The binder, an 89-residue miniprotein, covers a largely hydrophobic helical face of ribonucleoside-diphosphate reductase from Pseudonocardiaceae, along with nearby strands and an arginine-rich N-terminal stretch. Every structure and effect described here is computed, not measured.

Target, possibly one domain of the enzyme: MNHPPARERLPRRRHGITHAVTVNGAEVFMTANQFPDGRPGEVFAKWGKDGSTAGGMMDAFSIMLSLALQYGAPAEVIVSKLKDLRFEPFGMTDDPEIPDASSIMDWVARRLALDWLPHHTRKQLGVLTTEEEASLPADAYAPTPLVRHEPKDARASA

Starting binder: EELPYEVVDGPSGRVVTVTEYSGSRSADYYSSSSSSYEADSSSLSALLSFFELFSDGGSDRYDRFLELLKRNRHKFKSIKDIDEFLDEQ

This is the structural model for those sequences.
Amino acid sequence: MNHPPARERLPRRRHGITHAVTVNGAEVFMTANQFPDGRPGEVFAKWGKDGSTAGGMMDAFSIMLSLALQYGAPAEVIVSKLKDLRFEPFGMTDDPEIPDASSIMDWVARRLALDWLPHHTRKQLGVLTTEEEASLPADAYAPTPLVRHEPKDARASA
Amino acid sequence: EELPYEVVDGPSGRVVTVTEYSGSRSADYYSSSSSSYEADSSSLSALLSFFELFSDGGSDRYDRFLELLKRNRHKFKSIKDIDEFLDEQ
């Protein structure tokens, strides 16, 4: 049997972003922390009361998502599989960059992409803010374009 | 030291954080090893099956991770058991 796969752990001191949002009135908190090279390395989404089934399942999902990142799941694949999932609660959010979400996981996926993935990857995934969409050439939304015209997003590529 | 993003406080805003884990923050966002989410065997199996979706990228390391968890499924009653198992590896 081979040795276990290598785990890429985050350092003791971590840099990250925490968001508070409402999705159709439900309060959700999300924290994502990065590896030293700027890739997302852990993500925690908190929803529901401590001790509730919903809260416990969200906590379990968050831990597994973080383990997936640390064991080499590409963040863009994670986003592609969670984006557009539809389940309650869904609807209007108070996140100005993501005004509507089809589920908590859809919001988490989009938020992860906006904060941590480079612009060209977000174009491939279809995760751009309204402001970014307005600043692109009209053909930037074409599926699988071979030519990209996008500014460098130094904050997203950290 | 610089922050990758501007710090924004508020209900819909974001906060850039620096976290030191030796004294681990007891922030509401972290629930690691919480007993409140002990999943039964079928819930853990469903969760592990869901995470197979992330192997689409062809990552050998991730596929081996999933296989390691599947082979040892009988050892896990909760996510805490998975954390402890992985720390022992």
């Amino acid at each position: 049997m081979n040795h276990p796969p290598a785990r890429e752990r985050l350092p003791r001191r971590r840099h990250g972003i925490t968001h508070a949002v409402t999705v159709n009135g439900a309060e959700v908190f999300m924290t994502a922390n990065q590896f030293p090279d700027g890739r997302p390395g852990e993500v925690f989404a908190k929803w529901g009361k401590d001790g509730s089934t919903a809260g416990g399942m969200m906590d379990a999902f968050s831990i597994m998502l973080s383990l997936a990142l640390q064991y080499g799941a590409p963040a863009e694949v994670i986003v592609s599989k969670l984006k557009d999932l539809r389940f309650e609660p869904f609807g209007m959010t108070d996140d100005p960059e993501i005004p509507d979400a089809s589920s908590i996981m859809d919001w988490v996926a989009r938020r992860l992409a906006l904060d941590w993935l480079p612009h060209h990857t977000r174009k491939q995934l279809g995760v751009l803010t309204t402001e970014e969409e307005a600043s692109l050439p009209a053909d930037a939304y074409a599926p699988t374009p071979l030519v990209r015209h996008e500014p460098k997003d130094a904050r997203a590529s950290a | 030291e610089e922050l990758p993003y501007e710090v924004v406080d508020g209900p819909s805003g974001r906060v850039v954080t620096v976290t030191e884990y030796s004294g681990s923050r007891s922030a509401d966002y972290y629930s690691s090893s919480s007993s409140s989410y002990e999943a039964d065997s079928s819930s853990l199996s469903a969760l592990l099956s869901f995470f197979e979706l992330f192997s689409d990228g062809g990552s050998d390391r991730y596929d081996r991770f999933l296989e390691l968890l599947k082979r040892n499924r009988h050892k896990f009653k909760s996510i805490k058991d998975i954390d402890e198992f992985l720390d022992e590896q």

Substitutions are always in the binder, and each design is built on the running best and compared with it.

## Design 1

In this binder, P4L/A27S/F65M is predicted to leave binding about the same. On helix 2, methionine keeps phenylalanine's contact with target Y71 but loses target P5. Loop residues L4 and S27 newly reach target R13 and I63. The starting binder remains the running best.

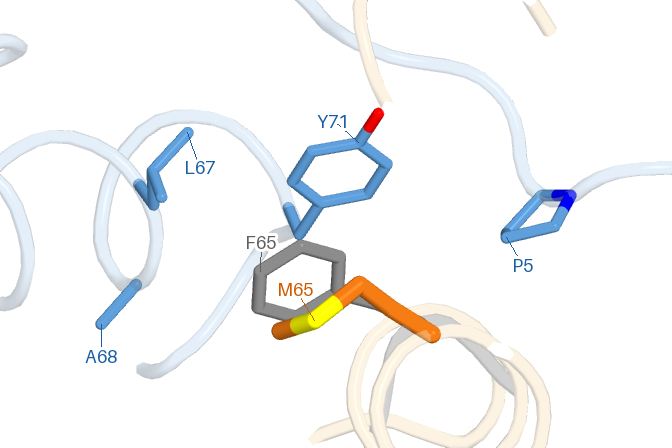
F65M near target P5 and Y71, with the old side chain gray, the new one orange and target residues blue. Here and below, any dashes link polar atoms that lie close in one sampled model; the text follows the consensus of the predictions, so the two can differ.

## Design 2

When E20L/F51V/I82L is introduced, modelled binding holds steady, so the set is dropped. On helix 1, F51 touches target F61, M64, L65 and A68, whereas the smaller valine reaches only M64. L20 forfeits salt bridges to target R12 and R13, and the pose shifts. Closer packing of L82 against target M64 and L67 may compensate.

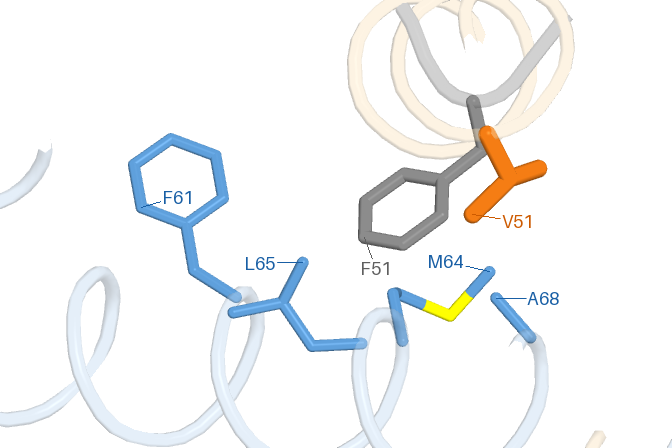
F51V near target F61, M64, L65 and A68.

## Design 3

Bottom line on Y5E/Y37F/F65M: predicted binding is essentially unaffected. Without its hydroxyl, loop residue 37 trades target D59 and I63 for M57 while keeping G56 and A60. M65 holds both of phenylalanine's partners, and position 5 has no stable contact either way. The running best stands.

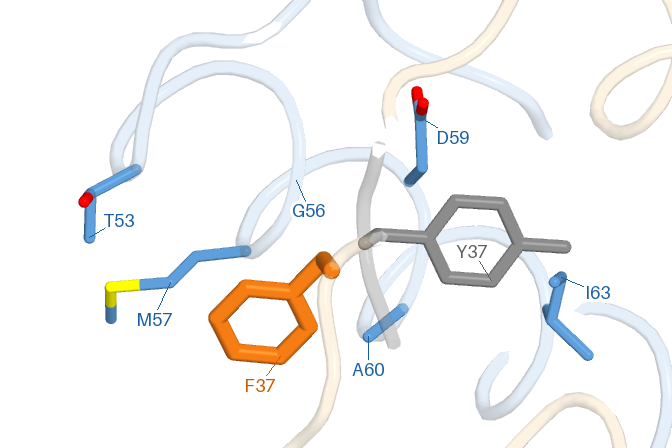
Y37F near target G56, M57, D59, A60 and I63.

## Design 4

Should the binder carry Y30F/G58S/F65M, its predicted affinity rises, and this becomes the running best. Loop residue Y30 touches only target F44, while F30 adds D59, S62 and I63, perhaps because a ring without a hydroxyl is easier to bury. S58 grazes target P74, and M65 keeps target P5 and Y71. F65M also appears in two neutral designs, which hints at the other substitutions, but none is tested alone.

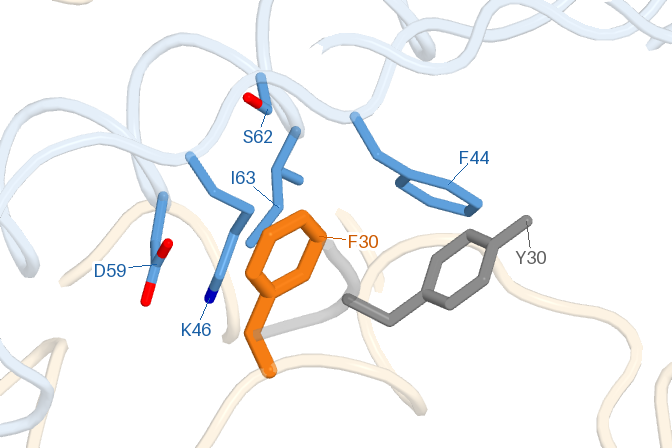
Y30F near target F44, D59, S62 and I63, with the old binder laid onto the new pose.

## Design 5

In this binder, F30P/F50E/L68Y reduces computed binding and is discarded. Proline loses all of F30's contacts. On helix 1, E50 keeps target M64 but gives up F61 and L82, and its charge probably suits this greasy patch poorly. On helix 2, Y68 leaves target P5 for N2, H3 and P4 as the pose shifts.

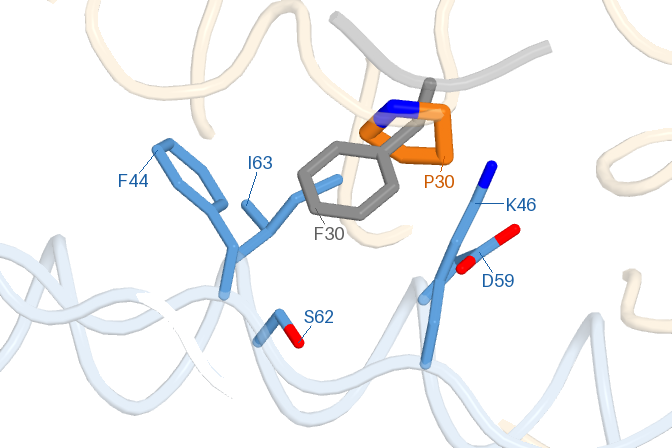
F30P near target F44, D59, S62 and I63.

## Design 6

When S26W/F54Y/K80L enters the running best, predicted binding declines sharply, and the set is dropped. F54 on helix 1 nestles among target M64, L65, A68, I78, K81 and L82. Tyrosine loses M64 and L82, suggesting little room for a hydroxyl. W26 swaps a hydrogen bond to target E42 for packing on F44, I63, S66 and L67, and L80 packs against target I63. Added hydrophobic contact is evidently no guarantee of improvement.

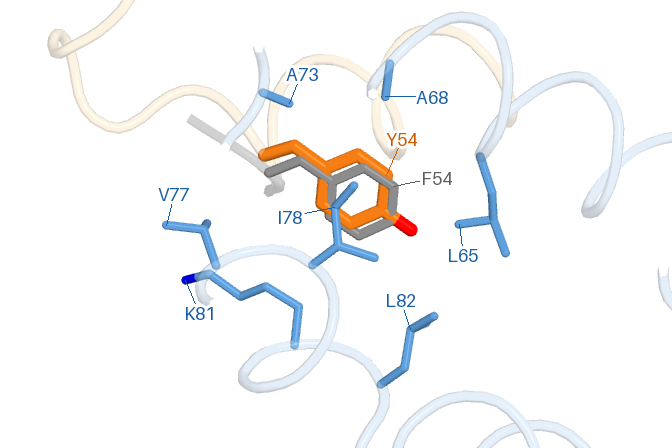
F54Y near target L65, A68, I78, K81 and L82.

## Design 7

Bottom line on V16E/T19N/D56S: poorer predicted binding, so the running best stands. Loop residue N19 keeps the backbone hydrogen bond to target R14 and adds a hydrogen bond to N33, while strand position 16 stays marginal. S56 loses aspartate's packing on target V77, and nearby F54 loses target M64, so loosening at the end of helix 1 may be the cost.

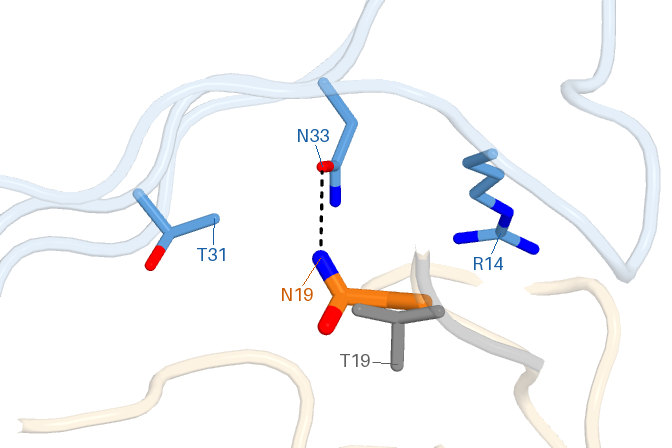
T19N near target R14, T31 and N33.

## Design 8

Should the binder carry F30M/F50Y/R64A, its expected affinity holds steady, and the set is not kept. Y50 retains target F61, M64 and L82 and adds L85, so this site seems to accept a hydroxyl if the ring remains. M30 keeps target F44 and D59. On helix 2, A64 still touches target P5 but loses arginine's hydrogen bond to the target H3 backbone.

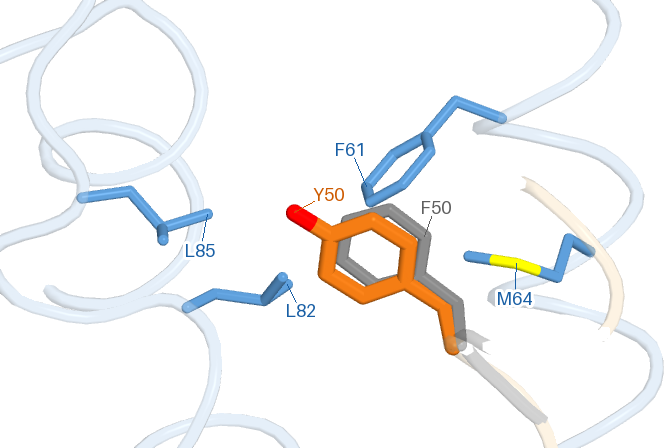
F50Y near target F61, M64, L82 and L85.

## Design 9

In this binder, V16M/F51H/R64K greatly reduces predicted binding and is discarded. H51 keeps target M64 and trades L67 for A68, K64 loses the bond to target H3, and M16 has no lasting contact. The pose shifts. Since V51 and A64 both occur in neutral designs, histidine's polarity on a hydrophobic face is a more plausible cause than lost bulk or the missing bond.

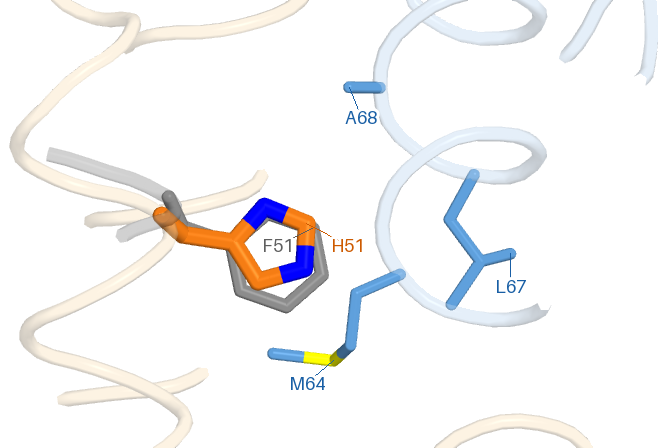
F51H near target M64, L67 and A68.

## Design 10

When Y5F/V18Y/Y21D is introduced, modelled binding improves, giving a new running best. Loop residue V18 touches target R13 and H15, and Y21 engages target R12, R14, N33 and F44, yet neither replacement makes a stable contact. Nor does position 5, before or after. The pose shifts, binder V15 loses its strand pairing with target T18, and binder D83 gains target I63. These contacts do not readily explain the gain.

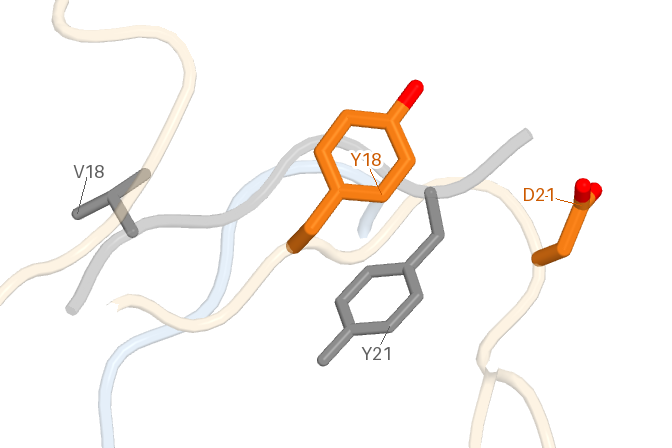
Y21D and V18Y, with the old binder laid onto the new pose and no target residue close enough to draw.

## Design 11

Bottom line on D9L/R14V/S24N: much poorer predicted binding, and the set is dropped. None of these strand and loop positions holds the target before or after. The pose shifts, separating binder L47 from target F61 and binder F54 from target M64. An indirect effect through the binder's fold is possible, but the contacts leave the cause open.

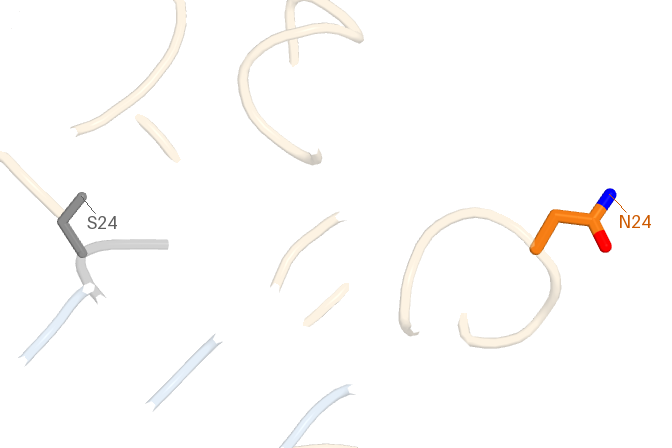
S24N, with the old binder laid onto the new pose and no target residue close enough to draw.

## Design 12

Should the binder carry G13E/R25N/R61A, its predicted affinity falls, so the running best stands. R61 on helix 2 packs against target P5, A6 and Y71, hydrogen-bonds to the A6 and Q70 backbones, and forms a salt bridge with E8. In a shifted pose, alanine keeps only the packing on A6. Positions 13 and 25 stay off the target, making the lost arginine network the likeliest cause.

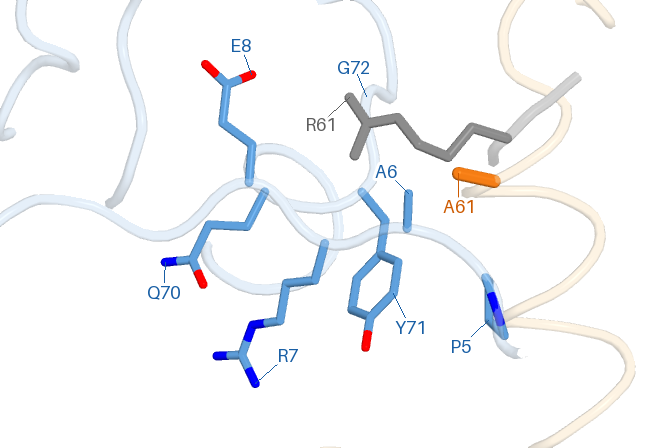
R61A near target P5, A6, E8, Q70 and Y71.

## Design 13

In this binder, E1D/L3H/L68A is predicted to reduce binding sharply and is not kept. Positions 1 and 3 make no stable contact either way. A68 touches target P4 instead of P5, the pose shifts, and binder R61 loses target A6 and E8. With tyrosine also leaving P5 in design 5, leucine may be the size that holds the target's N-terminus in place.

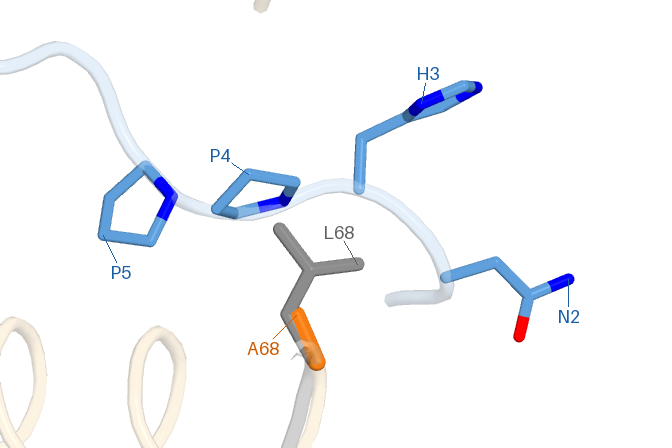
L68A near target P4 and P5.

## Design 14

When P11S/L53W/R61K enters the running best, computed binding declines, and the set is discarded. Lysine keeps the charge but only grazes target P5, suggesting that the network needs arginine's branched hydrogen-bonding group. On helix 1, W53 moves from target K81 to L82 in a shifted pose, which may also contribute. Position 11 stays out of contact.

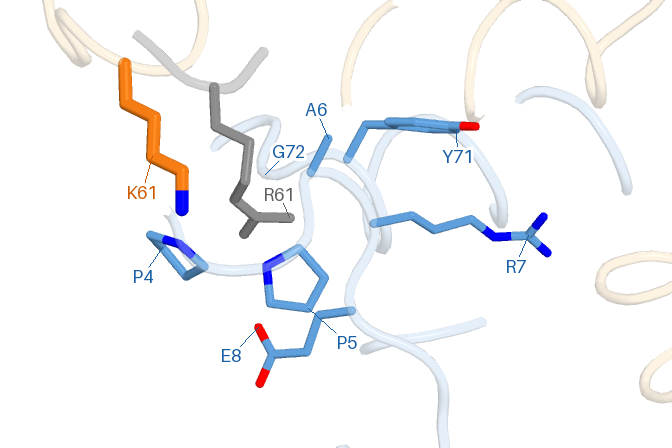
R61K near target P5, A6, E8 and Y71.

## Design 15

Bottom line on T19W/S26Y/I79M: poorer predicted binding, leaving the running best unchanged. On helix 3, M79 keeps isoleucine's partners, target A60, I63 and M64. Position 19 stays unengaged, while Y26 gains hydrogen bonds to target T18 and T31. The pose shifts, and binder S59 and Y62 lose target G72. As in design 6, bulk at position 26 accompanies a decline, though the cause is unclear.

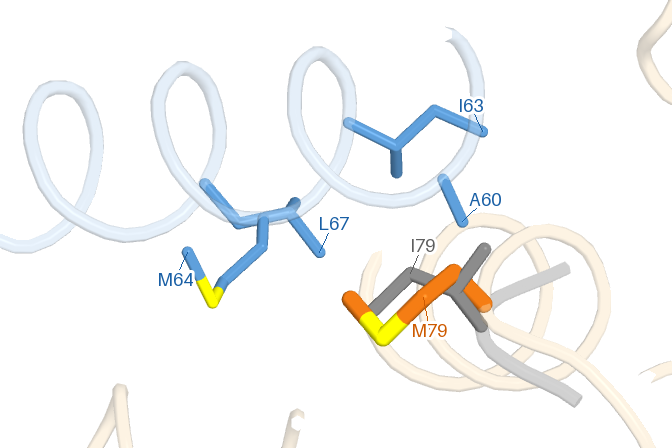
I79M near target A60, I63 and M64.

## Design 16

Should the binder carry G13D/Y37N/F54L, its expected affinity falls, and the set is dropped. L54 keeps target I78 and K81 and adds V77, but loses M64, L65, A68 and L82, probably because it underfills the pocket. D13 only brushes the target, and N37 loses a faint contact with target D59. The shifted pose restores strand pairing with target G16 and T18, apparently without making up the loss.

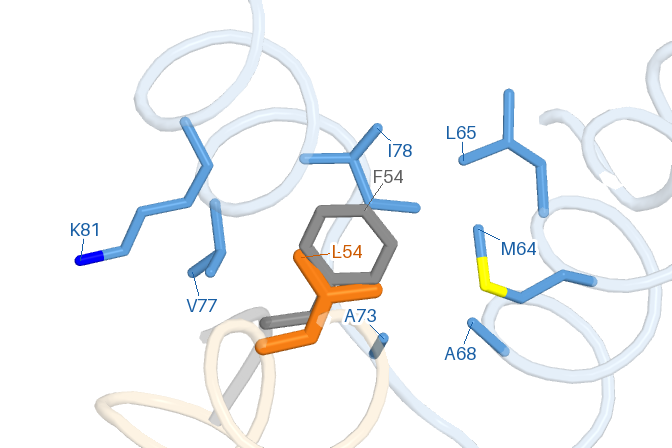
F54L near target M64, L65, A68, V77, I78 and K81.

## What the predictions favor

The overall best is design 10, which adds Y5F/V18Y/Y21D/Y30F/G58S/F65M to the starting binder and has a confidently predicted interface.

Its sequence: EELPFEVVDGPSGRVVTYTEDSGSRSADYFSSSSSSYEADSSSLSALLSFFELFSDGSSDRYDRMLELLKRNRHKFKSIKDIDEFLDEQ

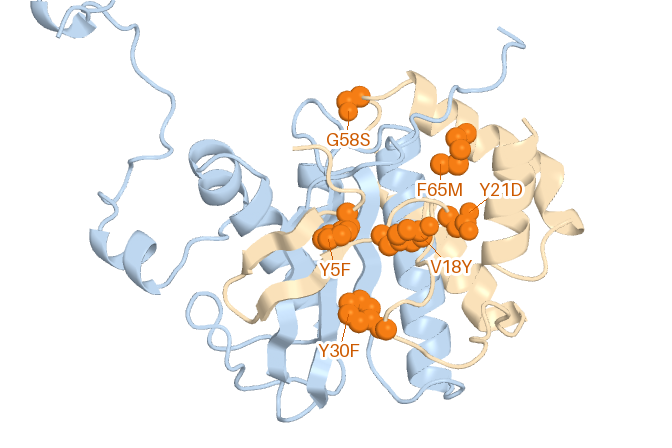
The whole final complex, with the target pale blue, the binder pale orange and side chains that differ from the start as orange spheres.

Because substitutions come in sets, single-position preferences are inferences. The predictions favor hydrophobic coverage of the target's helices by binder L47, F50, F51 and F54 on helix 1 and I79 and L86 on helix 3. Position 54 appears to need phenylalanine, 50 an aromatic ring and 51 a nonpolar side chain. At 30, phenylalanine or methionine serves.

Around the target's N-terminus and Y71, they favor binder R61 for its hydrogen bonds and salt bridge, Y62 and methionine or phenylalanine at 65 for packing, and L68 against target P5. Binder D83 and D87 meet the target's N-terminal arginines, though neither is varied here. Strand pairing with the target appears dispensable.

The changes to avoid are charge at 50, histidine at 51, tyrosine or leucine at 54, proline at 30, large aromatics at 26, and alanine or lysine at 61. Resizing L68 also looks risky, and even positions away from the target may not be free to change.